The target was a bacterial cyclic-phosphate processing Receiver domain-containing protein.

Target sequence: MKIFLDDERVPPKDWTLVRWPNEAIELLKTEKVSIISLDHDLGNDEKGTGYDVILWIEEAVATTNYDPPQILVHSANTSARQKMQAGILNINRLLKLRA

Starting antibody Fv, with each chain numbered sequentially: VH: QVQLQESGPGLVKPSETLSLTCTVSGGSISSSNYDWGWIRQPPGKGLEWIGSIDHSGSTLYNPSLKSRVTISVDTSKNQFSLKMNSMTAADTAVYYCARLALDYRGGRPGKGILFFDYWGQGTLVTVSS VL: QSALTQPPSVSGAPGQRVAISCTGSSANIGFGEPVHWYQQLPRTAPKLLIYGSNKRPSGVPDRFSGSQSGTSASLVITGLQPEDEADYFCQSEDVSINADVFGTGTKVTVL

This is the structural model for those sequences.
Amino acid sequence: MKIFLDDERVPPKDWTLVRWPNEAIELLKTEKVSIISLDHDLGNDEKGTGYDVILWIEEAVATTNYDPPQILVHSANTSARQKMQAGILNINRLLKLRA
Amino acid sequence: QVQLQESGPGLVKPSETLSLTCTVSGGSISSSNYDWGWIRQPPGKGLEWIGSIDHSGSTLYNPSLKSRVTISVDTSKNQFSLKMNSMTAADTAVYYCARLALDYRGGRPGKGILFFDYWGQGTLVTVSS
Amino acid sequence: QSALTQPPSVSGAPGQRVAISCTGSSANIGFGEPVHWYQQLPRTAPKLLIYGSNKRPSGVPDRFSGSQSGTSASLVITGLQPEDEADYFCQSEDVSINADVFGTGTKVTVL
């Protein structure tokens, strides 16, 4: 399963559109997601951003044997792209420490 | 009309650090509508993105160059800068600064399309002993 | 490959139509990332020509148009003029490396 978290864009062919972080997290818990692509700004920060998904994955990897999907970022916002990429690199570091 | 002008040395010795400054006139570097970037072009070759910086000082870098590149902003001088360590002959190029404009068509800041709408004239940097 | 692929050169007589392809991958153009085009006249800086795949900034003639489909984009110049002789570069974002990538460049020659 390929997941595209966004509030405005049409997902790429064969990707599943997901609107909110909690919906993405519920699918990630199934461990059937191979790739997820995240936009940061989803239109209501009180319902979360794409960064909340990265934080959830980081916690799952740090505290369990969770096997995360490949994580991509598709935000136009330079600040969000930087922050999310840093989170992805930290997840990869945690995975290497388990090995 | 916004204008960008690169300044810095045209000659750098191998292993030394390149330092370039882009001076922005006719617009504000602090505007949330724009990011700022550095691009280079080796003689007779194509364009390579080096990195970008936004109004808050957040940066993104080309992964192939990230270990040697620092981009910074000085809002008091309306300038942004490039530092590139450990220069070699392969780094000889024309260096451009450019503005990244945002078109978000009724969306929010942080949504939309970024593209390089205004470029500086470029400055040739030669790496030679 | 980390660059977008363009033909090295295309040519046409004045008044003719030329097309420049820009071929990427599923991580950039094929992911739905917009494509921008830049014109570089000899010994000058690049200039924005097309943004958002098909939008012209103010001052760009309507004989320049862009499109995007699948993993490729195209720049079309109709009514080719002598002043269109330049290098043309496409550009998009690559989500797999979180970076901006340029095309290899196309020299347009007016015969």
């Amino acid at each position: 399963m390929k997941i595209f978290l966004d509030d405005e864009r049409v997902p790429p062919k064969d990707w599943t559109l997901v609107r909110w972080p909690n919906e993405a997290i519920e699918l990630l818990k199934t461990e059937k997601v191979s790739i997820i692509s995240l936009d940061h700004d989803l239109g209501n920060d009180e319902k979360g951003t794409g960064y909340d998904v990265i934080l959830w994955i980081e916690e799952a990897v740090a505290t369990t044997n969770y096997d995360p999907p490949q994580i991509l970022v598709h935000s136009a916002n330079t600040s969000a792209r930087q922050k999310m990429q840093a989170g992805i690199l930290n997840i990869n570091r945690l995975l290497k420490l388990r090995a | 009309q916004v204008q960008l002008q690169e300044s810095g040395p045209g000659l750098v010795k191998p292993s030394e650090t390149l330092s370039l400054t882009c001076t922005v006139s006719g617009g504000s570097i602090s505007s949330s509508n724009y990011d700022w970037g550095w691009i280079r072009q080796p003689p007779g070759k194509g364009l390579e993105w080096i990195g970008s910086i936004d109004h808050s000082g957040s940066t993104l870098y080309n992964p192939s160059l990230k270990s040697r590149v620092t981009i910074s902003v000085d809002t008091s001088k309306n300038q942004f800068s490039l530092k590139m360590n450990s220069m070699t002959a392969a780094d000889t190029a024309v260096y451009y600064c450019a503005r990244l404009a945002l078109d978000y068509r009724g969306g929010r800041p942080g949504k939309g399309i970024l593209f390089f709408d205004y470029w500086g004239q470029g400055t040739l940097v030669t790496v030679s002993s | 490959q980390s660059a977008l692929t363009q033909p090295p050169s295309v040519s046409g007589a004045p008044g003719q139509r030329v097309a420049i392809s820009c071929t990427g991958s599923s991580a950039n153009i094929g992911f739905g990332e917009p494509v921008h085009w830049y014109q570089q006249l000899p010994r000058t800086a690049p200039k924005l020509l097309i943004y958002g795949s098909n939008k012209r900034p103010s001052g760009v003639p309507d004989r320049f148009s862009g499109s995007q489909s699948g993993t490729s984009a195209s720049l079309v110049i109709t009514g080719l003029q002598p002043e269109d002789e330049a290098d043309y570069f496409c550009q998009s974002e690559d989500v797999s490396i979180n970076a901006d990538v340029f095309g290899t460049g196309t020299k347009v020659t007016v015969l």

Nothing was tested in the laboratory: the structures and all effects on binding are a model's predictions.

The first mutant combined heavy-chain L102→Y in CDR-H3 with light-chain E93→Q in CDR-L3, and predicted binding was stronger. The leucine had made no lasting contact, whereas the larger tyrosine reached target N77. The glutamine gave up a salt bridge to target R81, but still lay against that arginine and hydrogen-bonded to the backbone of target S75. Light-chain D100 now paired with R81, which may have made the glutamate dispensable. Neither substitution could be credited alone, and both were carried forward in the new parent.

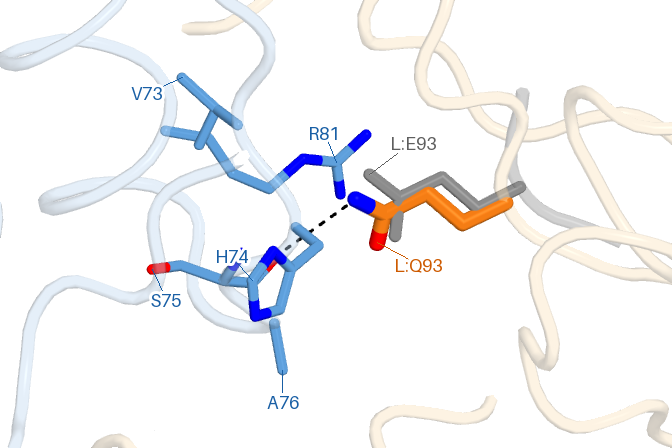
Light-chain E93→Q near target S75 and R81, with the old side chain in gray, the new one in orange and target residues in blue. Here and below, any dashes link polar atoms that lie close in one sampled model; the text counts only contacts that most of the models share.

Light-chain N98→T, in CDR-L3, gave a predicted loss. The asparagine had hydrogen-bonded to target R81 and Q85, and to the backbone of R81 as well. Threonine touched both residues without making those bonds, probably because its short, branched side chain lacked the reach of the amide. The parent kept N98.

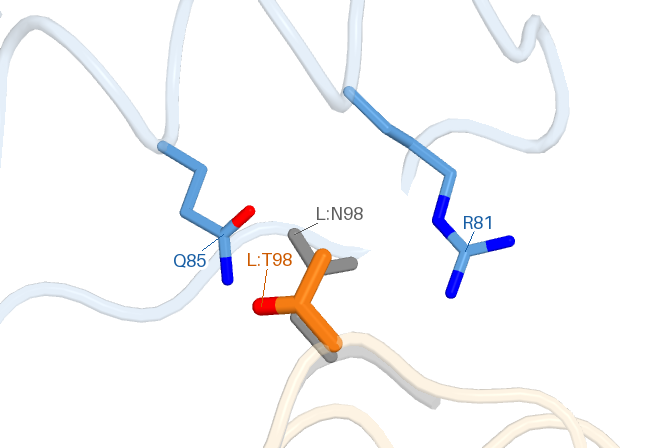
Light-chain N98→T beside target R81 and Q85.

With light-chain N98→K, the antibody was far less likely to bind, by the model. No reliable bound arrangement emerged, so the lysine's contacts could not be read. Replacing a hydrogen-bonding amide with a positive charge next to target R81 was a plausible cause, and the substitution was dropped.

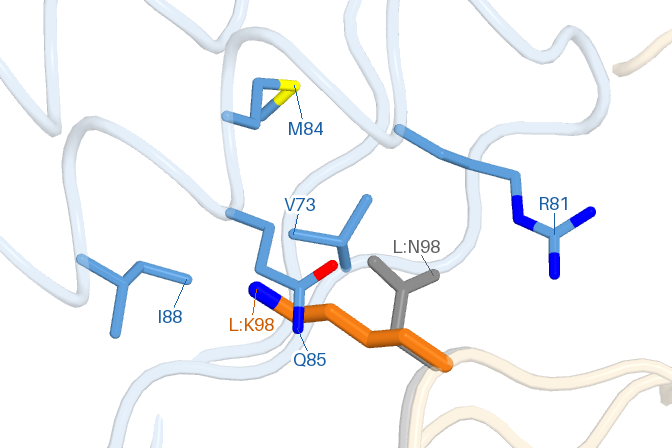
Light-chain N98→K, overlaid on the parent's pose, near target R81, M84 and Q85.

The next mutant paired heavy-chain Y102→F with light-chain N98→Y, and predicted binding was much weaker. Phenylalanine, lacking the hydroxyl, rested against target A76 instead of N77. The new light-chain tyrosine bonded to the backbone of target I71 and touched V73, Q85 and I88, but the asparagine's hydrogen bonds were gone, as was the bond from light-chain Q93 to target S75. The two effects could not be separated, although all three replacements of N98 were consistent with a need for its amide. Neither substitution was kept.

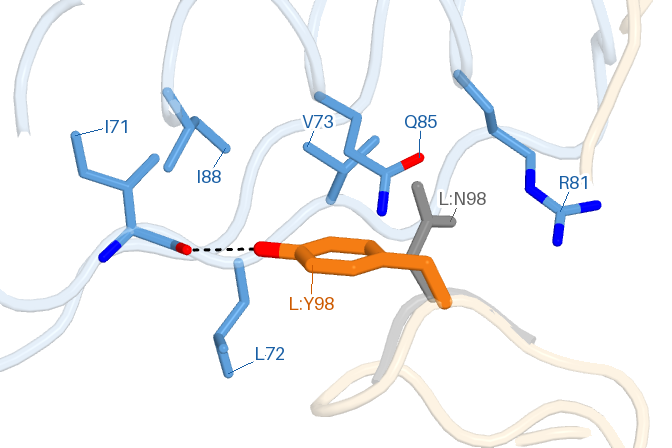
Light-chain N98→Y among target I71, V73, R81, Q85 and I88.

Heavy-chain K111→L, in CDR-H3, brought a large predicted loss. The lysine had formed salt bridges with target D6, D7 and D39 and a hydrogen bond to the backbone of D41. The mutant could not be placed on the target with any certainty, presumably because leucine offered this acidic cluster neither a charge nor a side-chain hydrogen bond. The lysine stayed.

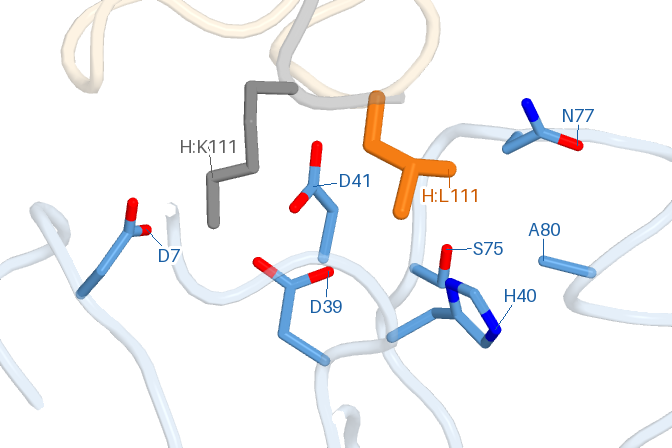
Heavy-chain K111→L near target D7, D39 and D41.

In CDR-H1, heavy-chain D35→N made predicted binding much weaker. The aspartate had hydrogen-bonded to both the side chain and the backbone of target T78, while asparagine held only the side chain. A carboxylate can accept bonds on both oxygens, and an amide turns one of those sites into a donor, which may explain the difference. Heavy-chain Y102 also lost touch with target N77, and light-chain Q93 lost its bond to target S75. The parent was unchanged.

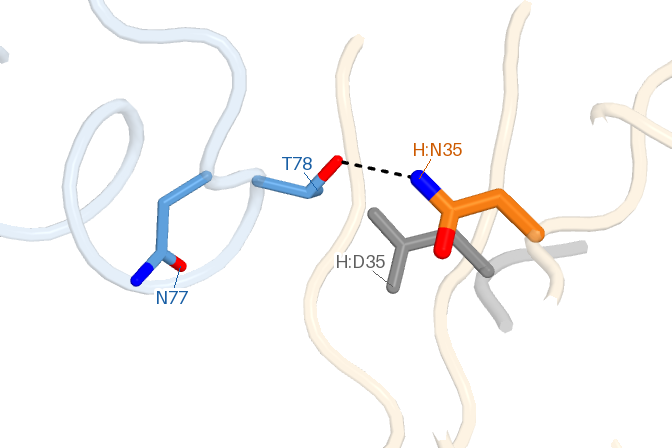
Heavy-chain D35→N beside target N77 and T78.

Heavy-chain L114→N, in CDR-H3, produced a predicted gain. Leucine had rested against target A76, whereas asparagine only grazed A76 and R81, and heavy-chain Y102 picked up contact with A76. These contacts did not clearly explain the gain, though a polar side chain may have suited the largely polar surroundings. This mutant became the parent.

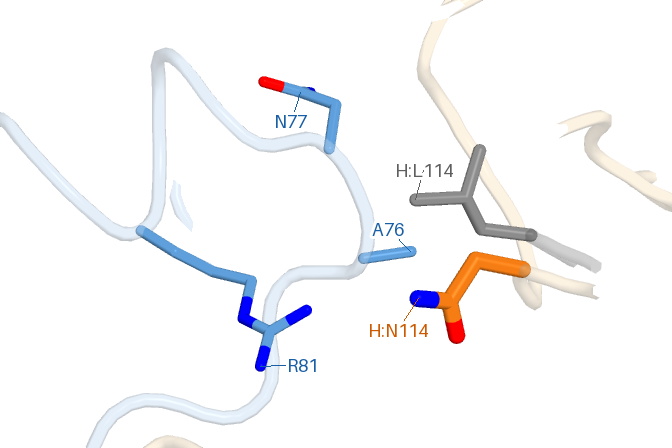
Heavy-chain L114→N near target A76, N77 and R81.

Together, heavy-chain D35→S and K111→H left the antibody much less likely to bind, by the model. With no dependable complex to inspect, only the parent's contacts offered clues. Serine was probably unable to reproduce the aspartate's hold on target T78, and histidine, shorter than lysine and mostly neutral, seemed a poor partner for target D7 and D39. Either or both could have been responsible, and both were discarded.

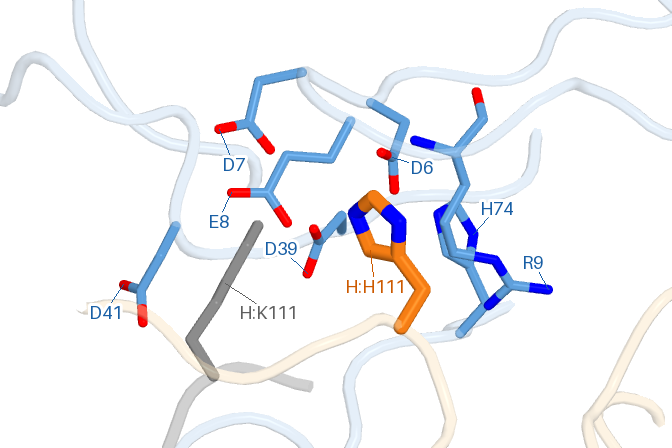
Heavy-chain K111→H, overlaid on the parent's pose, among target D6, D7, D39 and D41.

Heavy-chain K111→L was then tried in the parent carrying N114, and the predicted loss was again large. This time the leucine could be seen lying against target D41, without the lysine's bond to that backbone or its salt bridges to D7 and D39. New hydrogen bonds elsewhere, to target A76 and R81, did not compensate. Filling the space appeared to be no substitute for the charge, and K111 was retained.

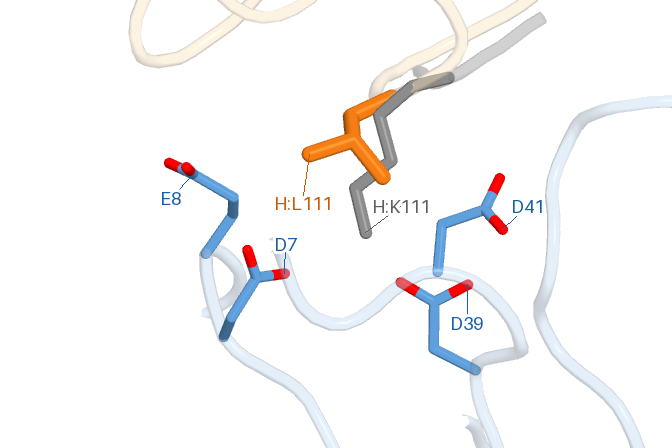
Heavy-chain K111→L with target D7, E8, D39 and D41.

For heavy-chain G112→E in CDR-H3 combined with light-chain A99→G in CDR-L3, predicted binding was far weaker. Before and after, these positions only brushed target A76 and R81, respectively. The damage appeared elsewhere: heavy-chain K111 lost its bond to the backbone of target D41, and light-chain Q93 lost its contacts with target S75 and R81. An added negative charge near the acidic cluster, or altered flexibility in either loop, may have disturbed them. Neither substitution was carried forward.

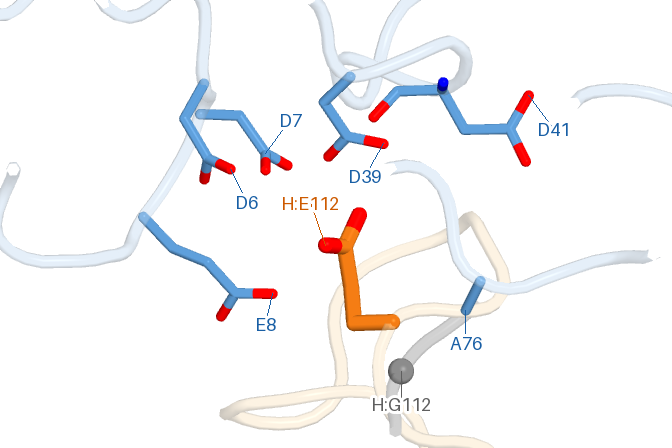
Heavy-chain G112→E with target A76, D7, D39 and D41.

Light-chain E33→M, in CDR-L1, made the antibody more likely to bind, by the model. The glutamate's salt bridge with target R9 gave way to a contact between methionine and target H74, while heavy-chain K111 came close to the like charge of R9. A flexible, nonpolar side chain against the histidine ring may have been worth more than the salt bridge, since charged groups pay to shed their water. M33 joined the parent.

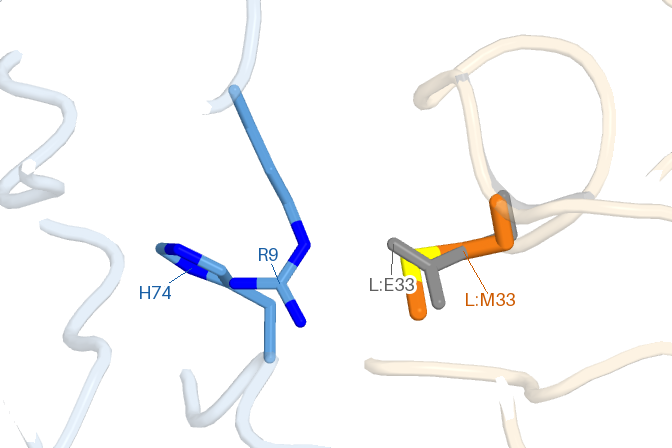
Light-chain E33→M near target R9 and H74.

Heavy-chain G110→K, in CDR-H3, strengthened predicted binding. Glycine had hardly met target A76 and N77, but lysine lay along N77 and engaged it in a backbone hydrogen bond. Nearby, heavy-chain N114 exchanged a packing contact with target A76 for a bond to its backbone, and heavy-chain K111 settled against target D41 while losing a salt bridge to D6. The new lysine formed no salt bridge, so the benefit probably came from the fit of the loop more than from charge. The substitution was carried forward.

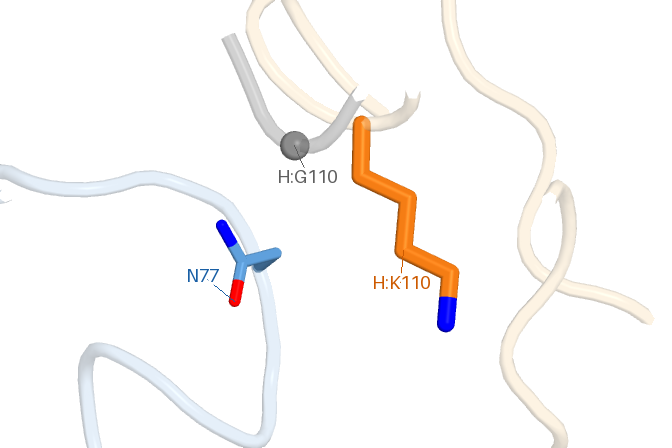
Heavy-chain G110→K beside target N77.

Light-chain Q93→G resulted in a large predicted loss. Glycine kept neither the glutamine's bond to the backbone of target S75 nor its contact with R81, and light-chain M33 slipped away from target H74. The glutamine's side chain therefore seemed to help seat the light chain, and it remained in the parent.

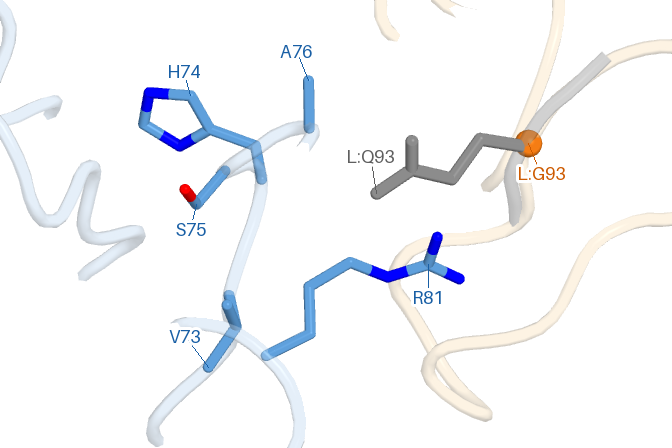
Light-chain Q93→G near target H74, S75 and R81.

Heavy-chain I53→V, in CDR-H2, left predicted binding about the same. Both side chains merely skimmed target T78, so removing one carbon apparently mattered little. The parent kept its isoleucine.

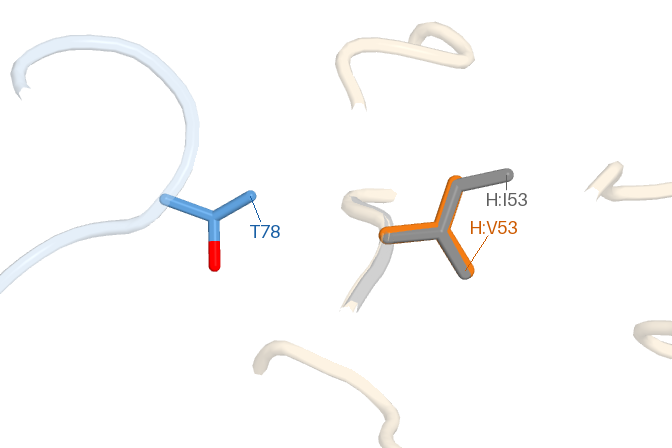
Heavy-chain I53→V beside target T78.

Heavy-chain D35→N was repeated in the current parent, and predicted binding was once more much weaker. Asparagine still touched target T78 and bonded to its side chain, but again missed the backbone. Light-chain V95 lost contact with target L72, and a new salt bridge from heavy-chain R105 to target E8 did not offset the losses. The same result in two parents suggested that the backbone bond mattered, and D35 was kept.

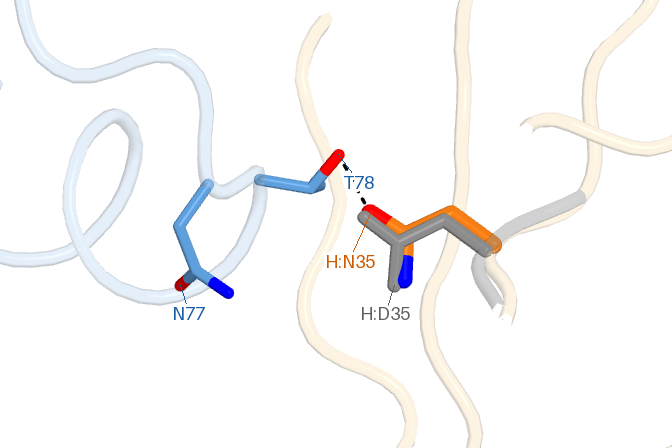
Heavy-chain D35→N with target N77 and T78.

The best design overall carried heavy-chain L102→Y, G110→K and L114→N with light-chain E33→M and E93→Q. Its predicted binding was far stronger than that of the starting antibody, and its interface was modelled with confidence.

Final sequence: VH: QVQLQESGPGLVKPSETLSLTCTVSGGSISSSNYDWGWIRQPPGKGLEWIGSIDHSGSTLYNPSLKSRVTISVDTSKNQFSLKMNSMTAADTAVYYCARLAYDYRGGRPKKGINFFDYWGQGTLVTVSS VL: QSALTQPPSVSGAPGQRVAISCTGSSANIGFGMPVHWYQQLPRTAPKLLIYGSNKRPSGVPDRFSGSQSGTSASLVITGLQPEDEADYFCQSQDVSINADVFGTGTKVTVL

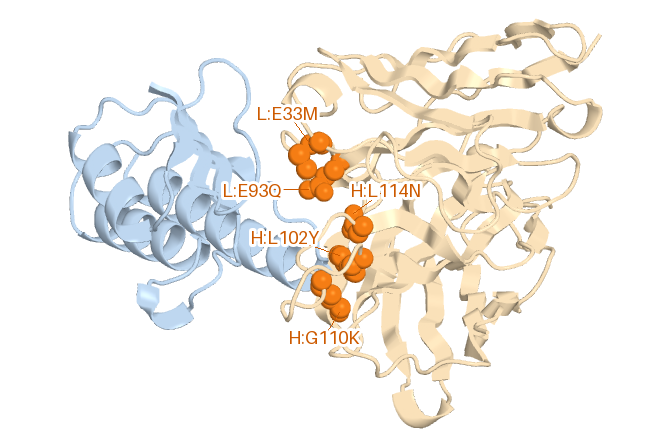
The whole final complex, with the target in pale blue, the antibody in pale orange and the side chains that differ from the start as orange spheres.

Against this target, the predictions favored closely matched polar anchors. Heavy-chain 111 called for a lysine at target D7, D39 and D41, alongside heavy-chain R108, which bridged to the same acidic patch but was never varied. Heavy-chain 35 called for an aspartate holding both the side chain and the backbone of target T78. Light-chain 93 and 98 did best as amides, bonding to target S75, R81 and Q85, while light-chain D100 balanced the arginine's charge.

Around these anchors, the predictions favored methionine at light-chain 33 against target H74, a residue also touched by the unvaried light-chain F31 and V95. Along target A76 and N77, they favored lysine at heavy-chain 110, asparagine at 114 and, less certainly, tyrosine at 102. The changes to avoid were removing the charge of heavy-chain D35 or K111, stripping the amide from light-chain Q93 or N98, and combining an acid at heavy-chain 112 with a glycine at light-chain 99.